The target is a histidine phosphatase family protein from Henriciella.

Target sequence: MKRLILLRHAKTELWNEGVSDRDRKLVARGHKDAEAIGDELKARGWVPDAALVSSARRTRETWRHLQDFFPGCEPTLLDTLYLASVPTILDHVTLAAPGTSTLIVVGHNPGMHEASLSILREAGTTDEMAARKLVEKLPTGTAVLFESEEDEAFTPVHFRMMGWIRPKKLRTQM

Starting binder sequence: MTEEEEIEEIIERFYRSDSYRAIVKDLEKGGLSIRRVARFFYFLKNGKDSELRKRFSKEEIEVLAKVQKKYEL

Backbone model:
């Protein structure tokens, strides 16, 4: 696997006791941000050939926008990625890595934030400012970009954080 | 895995991470213990959202909603 994209789902409606958390939907800003992230990933040549997506509504809706830019990439929907722990996320990445060039994972915080930091600790970064900001938070709709020089598997020490794509930053450029 | 075992794993995640710890600290400020916070996450993860009205007060639910909004969970 040469490239790993860790994407936190886009902006979602507020939780309340009247709606199952799994069924919460993207808000209008979330739909626009998901489209913008898909467009930016395509423009940078970060084209996934495999996608692991939590089965929650908000992660599926986020991926549906990305799918428009990557029509040949069918998602693997995983219940186990819903509110998943770091070991679960990294196990899925490890299992998907053989035969995959660019993997995207669409999931939830805090697990996605912690998984990104776990990889960063072993991999290092070419973008020190993005890495410093990632330590503080991983916002909704944000994609963290990791690249390896030579790895058929997922071995974090062979990766580097190349940067991240934040919807807020894209909105000021569109 | 039992409910209590899963709750203990959730508590361990909260202690291992500064991000999770910040969320829990804000919830504790609102009057929720770490174990009650972990039980809330357990109910969400296991599709038991309907139990929240039975197990949590209106005030506790308001605190949970404010923190969810702040951290965009």
């Amino acid at each position: 696997m040469k490239r790993l994209i860790l994407l936190r789902h886009a902006k979602t409606e507020l939780w309340n006791e009247g709606v199952s958390d799994r069924d919460r939907k993207l808000v209008a800003r979330g739909h626009k941000d998901a489209e913008a992230i898909g467009d930016e990933l395509k423009a940078r040549g970060w084209v996934p050939d495999a996608a692991l997506v939590s089965s929650a509504r908000r992660t599926r809706e986020t991926w549906r926008h990305l799918q428009d830019f990557f029509p040949g990439c069918e998602p693997t929907l995983l219940d186990t990625l819903y509110l998943a722990s770091v070991p679960t996320i990294l196990d899925h990445v490890t299992l998907a890595a053989p035969g995959t060039s660019t993997l995207i994972v669409v999931g939830h915080n805090p697990g996605m934030h912690e998984a990104s930091l776990s990889i960063l600790r072993e991999a290092g970064t070419t973008d020190e400012m993005a890495a410093r900001k990632l330590v503080e938070k991983l916002p909704t709709g944000t994609a963290v970009l990791f690249e390896s020089e030579e790895d058929e598997a997922f071995t974090p020490v062979h990766f580097r954080m190349m940067g991240w794509i934040r919807p807020k930053k894209l909105r000021t450029q569109m | 895995m039992t409910e209590e075992e899963e709750i203990e794993e959730i508590i361990e995640r909260f202690y291992r991470s500064d991000s999770y710890r910040a969320i829990v600290k804000d919830l504790e400020k609102g009057g929720l213990s770490i174990r009650r916070v972990a039980r809330f996450f357990y109910f969400l993860k296991n599709g038991k959202d309907s139990e929240l009205r039975k197990r949590f007060s209106k005030e506790e639910i308001e605190v949970l909603a404010k923190v969810q909004k702040k951290y965009e969970l």

All structures and binding outcomes described here are computational predictions, not experimental measurements.

The first mutant changes binder leucine 44 to arginine, and predicted affinity decreases relative to the starting design, which serves as the incumbent. Leu44, in helix 3, rests against target Asp21. Although arginine could in principle pair with that carboxylate, the mutant has no reliably modelled binding pose, so there is no evidence that it does.

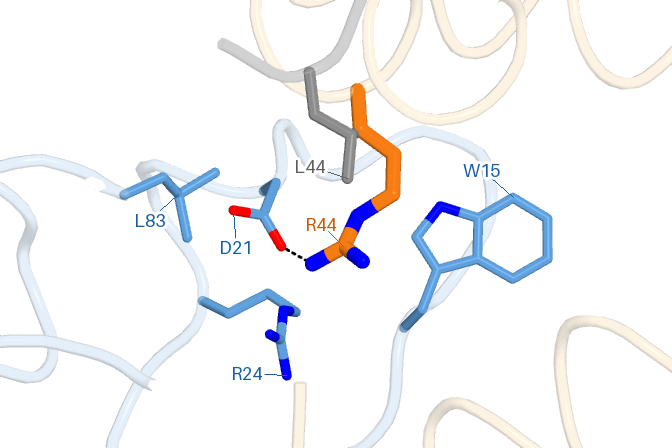
Binder leucine 44 to arginine, with the old side chain in gray, the new one in orange, and target Trp15, Asp21, Arg24 and Leu83 in blue. In every panel, a dashed line is a polar contact in that particular model; the text goes by what most predictions agree on, which may be fewer bonds.

Combining leucine 44 to arginine with isoleucine 61 to glutamate is computed to be unfavorable. In the incumbent, Ile61 of helix 5 lies against target Trp15 and Glu17. Glutamate would bring a negative charge near an acidic residue, but the complex is too uncertain to confirm repulsion, and the arginine is already unfavorable alone.

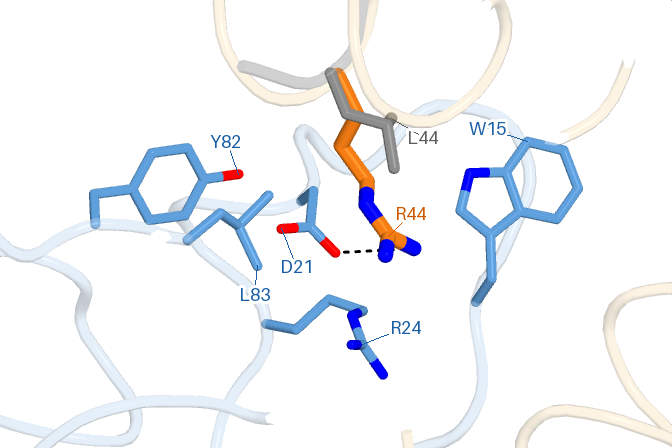
Leucine 44 to arginine in the double mutant, near target Trp15, Asp21, Tyr82 and Leu83.

Leucine 44 to phenylalanine, together with isoleucine 61 to arginine, is predicted to be deleterious. Phenylalanine keeps position 44 hydrophobic, and arginine could complement target Glu17, yet no dependable pose emerges. Both mutations replace a compact aliphatic side chain with a larger one, and their effects cannot be separated.

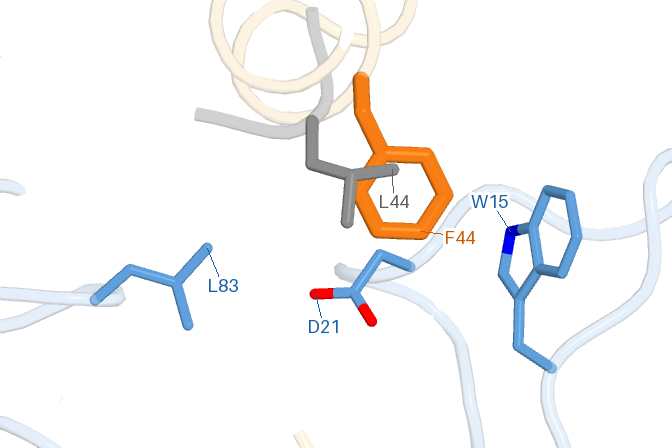
Leucine 44 to phenylalanine, shown with target Trp15, Asp21 and Leu83.

Predicted affinity decreases on changing aspartate 49 to serine. Binder Asp49, in helix 4, contacts target Ser20 and hydrogen bonds to the backbone of target Asp21. The shorter, uncharged serine may be unable to keep that bond, although the mutant cannot be placed with confidence.

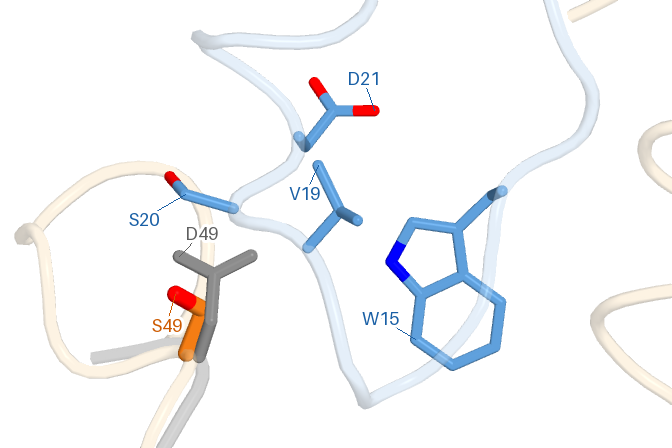
Aspartate 49 to serine, overlaid on the incumbent's pose beside target Val19, Ser20 and Asp21.

Mutating leucine 73 to lysine, at the binder's C terminus, is computed to be unfavorable. Leu73 hydrogen bonds to target Arg24 through its backbone, which lysine could also do. An added positive charge may be unwelcome near that arginine, but there is no trustworthy model of the complex to test this.

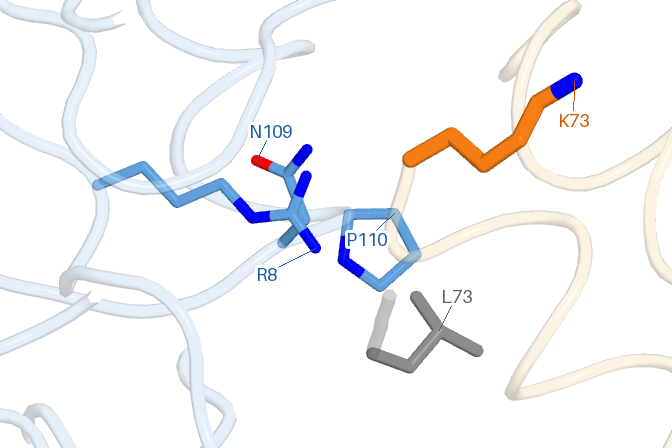
Leucine 73 to lysine, superimposed on the incumbent's pose with target Arg8, Asn109 and Pro110.

The single mutation of leucine 44 to tyrosine is predicted to be deleterious. Leucine's contact with target Asp21 gives way to an uncertain binding arrangement. Arginine, phenylalanine and tyrosine differ in chemistry but are all larger than leucine, which suggests limited room at this position.

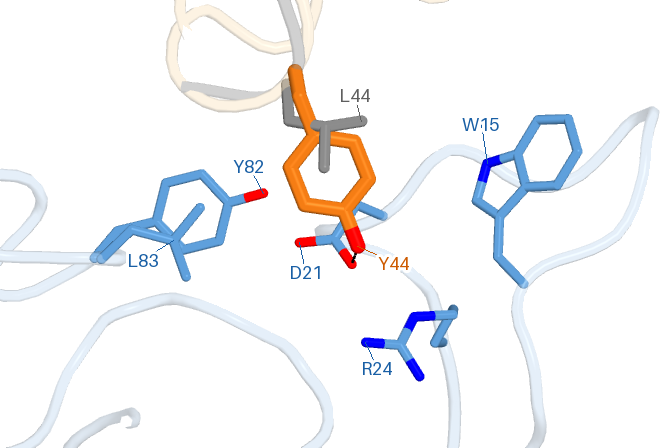
Leucine 44 to tyrosine, among target Trp15, Asp21, Arg24, Tyr82 and Leu83.

When leucine 44 to arginine is paired with leucine 73 to alanine, predicted affinity decreases. Without a well-defined pose, the fate of their contacts with target Asp21 and Arg24 is unknown. The arginine could account for the result, so little is learned about shortening residue 73. The starting design remains the incumbent.

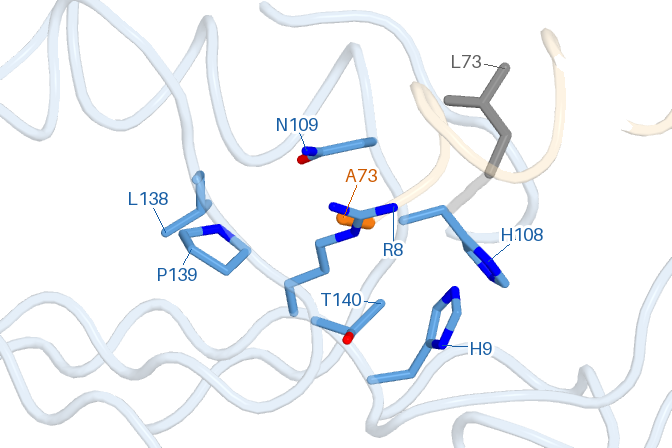
Leucine 73 to alanine, placed in the incumbent's pose near target Arg8, His9, His108 and Asn109.

Changing arginine 13 to tyrosine, in helix 1, is computed to be strongly favorable. Tyr13 keeps the packing that arginine makes against target Ser85 and adds a hydrogen bond to the backbone of target Val86. The backbone of binder Asp18 also gains a hydrogen bond to target Glu114. A rigid ring tipped with a hydroxyl plausibly suits this patch better than a flexible, charged chain. This mutant becomes the incumbent.

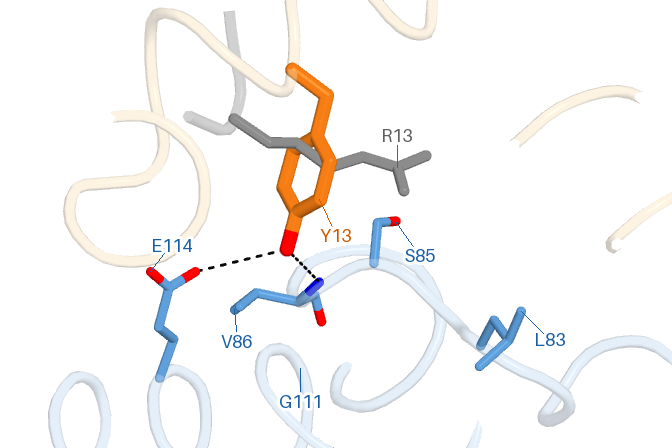
Arginine 13 to tyrosine, with target Leu83, Ser85, Val86 and Glu114.

Predicted affinity decreases sharply with lysine 45 to proline. In the incumbent, Lys45 of helix 3 bonds through its backbone to target Arg22, hydrogen bonds to the backbones of target Tyr82 and Leu83, and leans on Leu83. Proline lacks lysine's reach and hydrogen bond donors, and it may distort the helix. Either could explain why no credible pose is found.

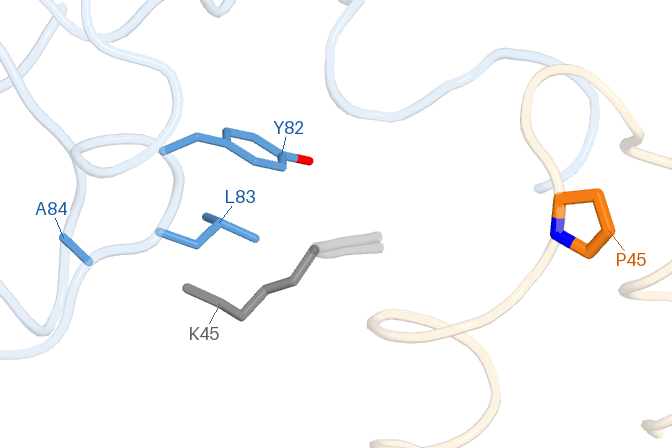
Lysine 45 to proline, overlaid on the incumbent's pose beside target Tyr82, Leu83 and Ala84.

Glutamine 68 to methionine, in helix 5, is predicted to be beneficial. Gln68 both contacts target Trp15 and hydrogen bonds to its backbone, whereas Met68 retains only the packing. A flexible, nonpolar thioether against the tryptophan appears to be worth more than the lost bond. Met68 is carried forward with Tyr13.

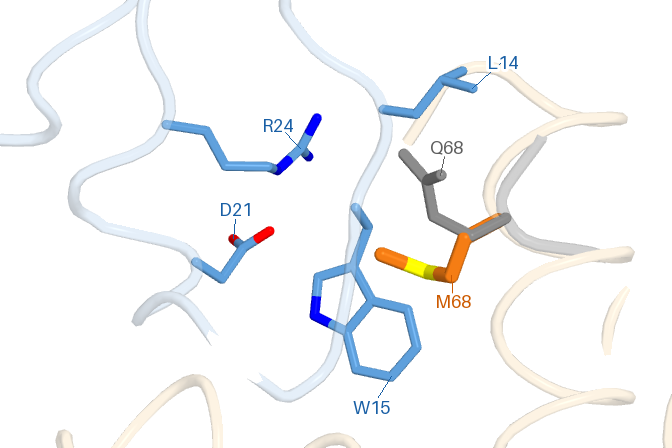
Glutamine 68 to methionine, with target Leu14, Trp15, Asp21 and Arg24.

A mutant carrying serine 19 to arginine and alanine 65 to phenylalanine is computed to be highly unfavorable. Binder Ser19, in helix 2, touches target Pro110 and hydrogen bonds to target Glu114 through both backbone and side chain. Binder Ala65, in helix 5, sits against target Trp15. Enlarging either small residue could crowd the interface, but the mutant's placement is uncertain and neither mutation is isolated.

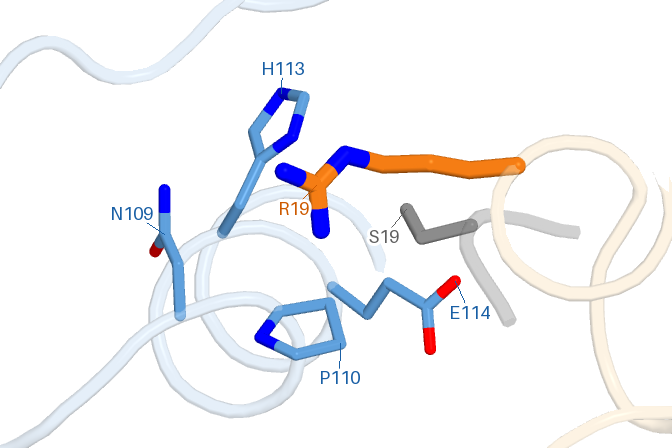
Serine 19 to arginine, superimposed on the incumbent's pose near target Pro110, His113 and Glu114.

Methionine 68 to asparagine, with leucine 73 to tyrosine, produces a large decrease in predicted affinity. Asn68 still meets target Trp15, and Tyr73 keeps the backbone bond to target Arg24. Contacts are even gained: binder Tyr13 bonds to target Glu114, binder Ile23 reaches target Pro110, and binder Lys45 bonds to the backbone of target Leu83. The contacts thus do not explain the loss, though a short, polar asparagine may cover the tryptophan less well than methionine.

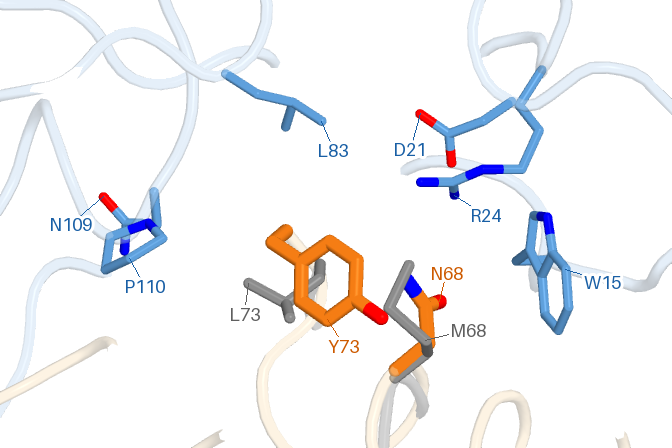
Methionine 68 to asparagine and leucine 73 to tyrosine, with target Trp15, Arg24, Leu83 and Pro110.

With aspartate 18 to proline and leucine 27 to alanine, both in helix 2, predicted affinity increases. Pro18 only grazes target Glu114, to which the backbone of Asp18 is hydrogen bonded in the incumbent. Residue 27 has no persistent target contact in either form, and binder Leu64 loses its contact with target Trp15. These changes do not account for the gain. Proline may stiffen the start of the helix, but neither mutation can be credited alone, and both enter the incumbent.

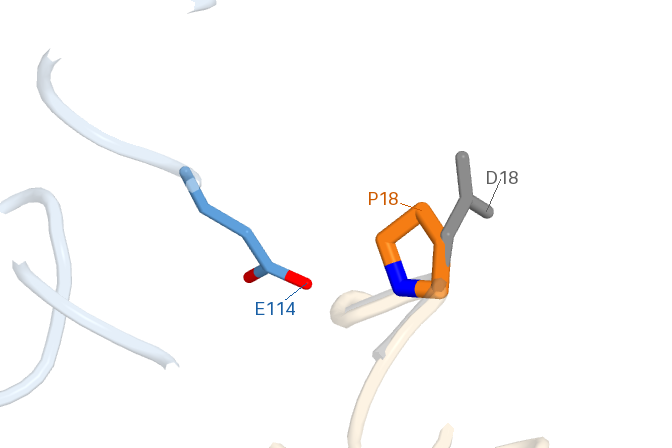
Aspartate 18 to proline, beside target Glu114.

Truncating phenylalanine 40 to alanine is predicted to be strongly deleterious. Phe40, in helix 3, packs against target Trp15, while alanine makes no lasting contact. Binder Leu44, Asp49 and Arg53 pick up interactions with that tryptophan, but Leu44 leaves target Asp21, Asp49 loses its hydrogen bond to target Ser20, and binder Ile61 leaves target Glu17. The phenyl ring therefore seems both to engage Trp15 and to keep the surrounding contacts in register.

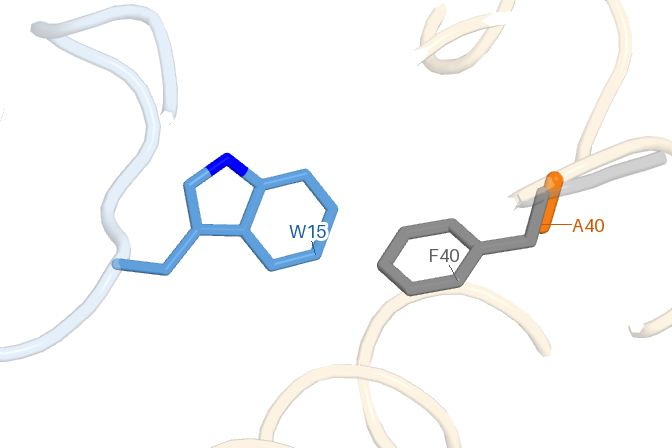
Phenylalanine 40 to alanine, shown with target Trp15.

Phenylalanine 40 to tryptophan, combined with isoleucine 61 to glutamate, is computed to be unfavorable. Despite its size, Trp40 makes only marginal contact with target Trp15, and Glu61 replaces packing against target Glu17 with a close approach of like charges. Binder Tyr13 loses its bond to target Val86, and binder Lys45 trades its bond to target Arg22 and packing against target Leu83 for a bond to the backbone of target Tyr82. New contacts from binder Phe41 to target Leu83 and binder Leu52 to target Trp15 apparently do not compensate. Poor ring fit, repulsion or both may be responsible.

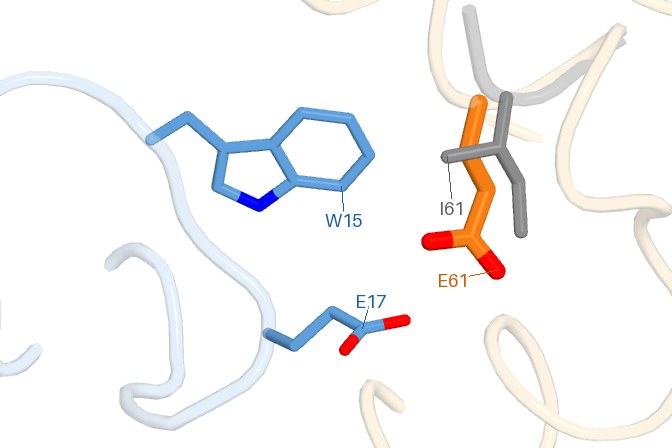
Isoleucine 61 to glutamate, with target Trp15 and Glu17.

Predicted affinity decreases for tyrosine 13 to glutamate together with serine 19 to phenylalanine. Glu13 still contacts target Ser85 and Phe19 still contacts target Pro110, but the hydrogen bonds from these positions to target Val86 and Glu114 are gone. Packing alone seems insufficient here, although the cost cannot be divided between the two mutations.

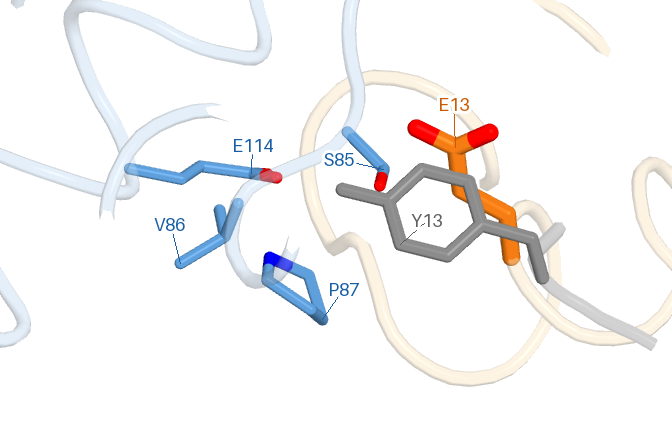
Tyrosine 13 to glutamate, near target Ser85, Val86, Pro87 and Glu114.

The best design overall carries arginine 13 to tyrosine, aspartate 18 to proline, leucine 27 to alanine and glutamine 68 to methionine. Its interface is modelled with confidence, and its predicted affinity is far above that of the starting design.

Final binder sequence: MTEEEEIEEIIEYFYRSPSYRAIVKDAEKGGLSIRRVARFFYFLKNGKDSELRKRFSKEEIEVLAKVMKKYEL

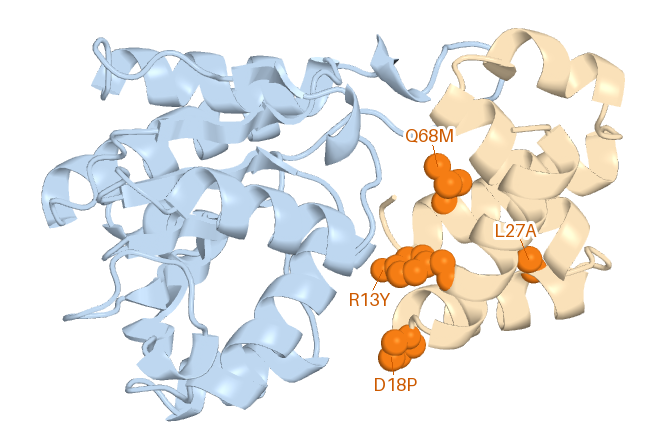
The final complex, with the target in pale blue, the binder in pale orange and the mutated side chains as orange spheres.

The predictions favor a binder that surrounds target Trp15 with nonpolar side chains: phenylalanine at 40, methionine at 68 and, more tentatively, a small alanine at 65. Nearby, compact aliphatic residues are preferred even against acidic partners, with binder Leu44 on target Asp21 and Leu83 and, on the evidence of double mutants only, binder Ile61 on target Glu17.

They also favor well-placed hydrogen bonds, from binder Tyr13 to the backbone of target Val86, binder Ser19 to target Glu114, and binder Asp49 to target Ser20 and Asp21. The backbones of binder Lys45, Glu72 and Leu73 engage target Arg22, Arg8 and Arg24, respectively. Single mutants argue against alanine at 40, larger residues at 44, proline at 45, serine at 49 and lysine at 73. Paired mutations suggest, less firmly, avoiding bulk at 19 and 65, negative charge at 13 and 61, and a short polar residue at 68.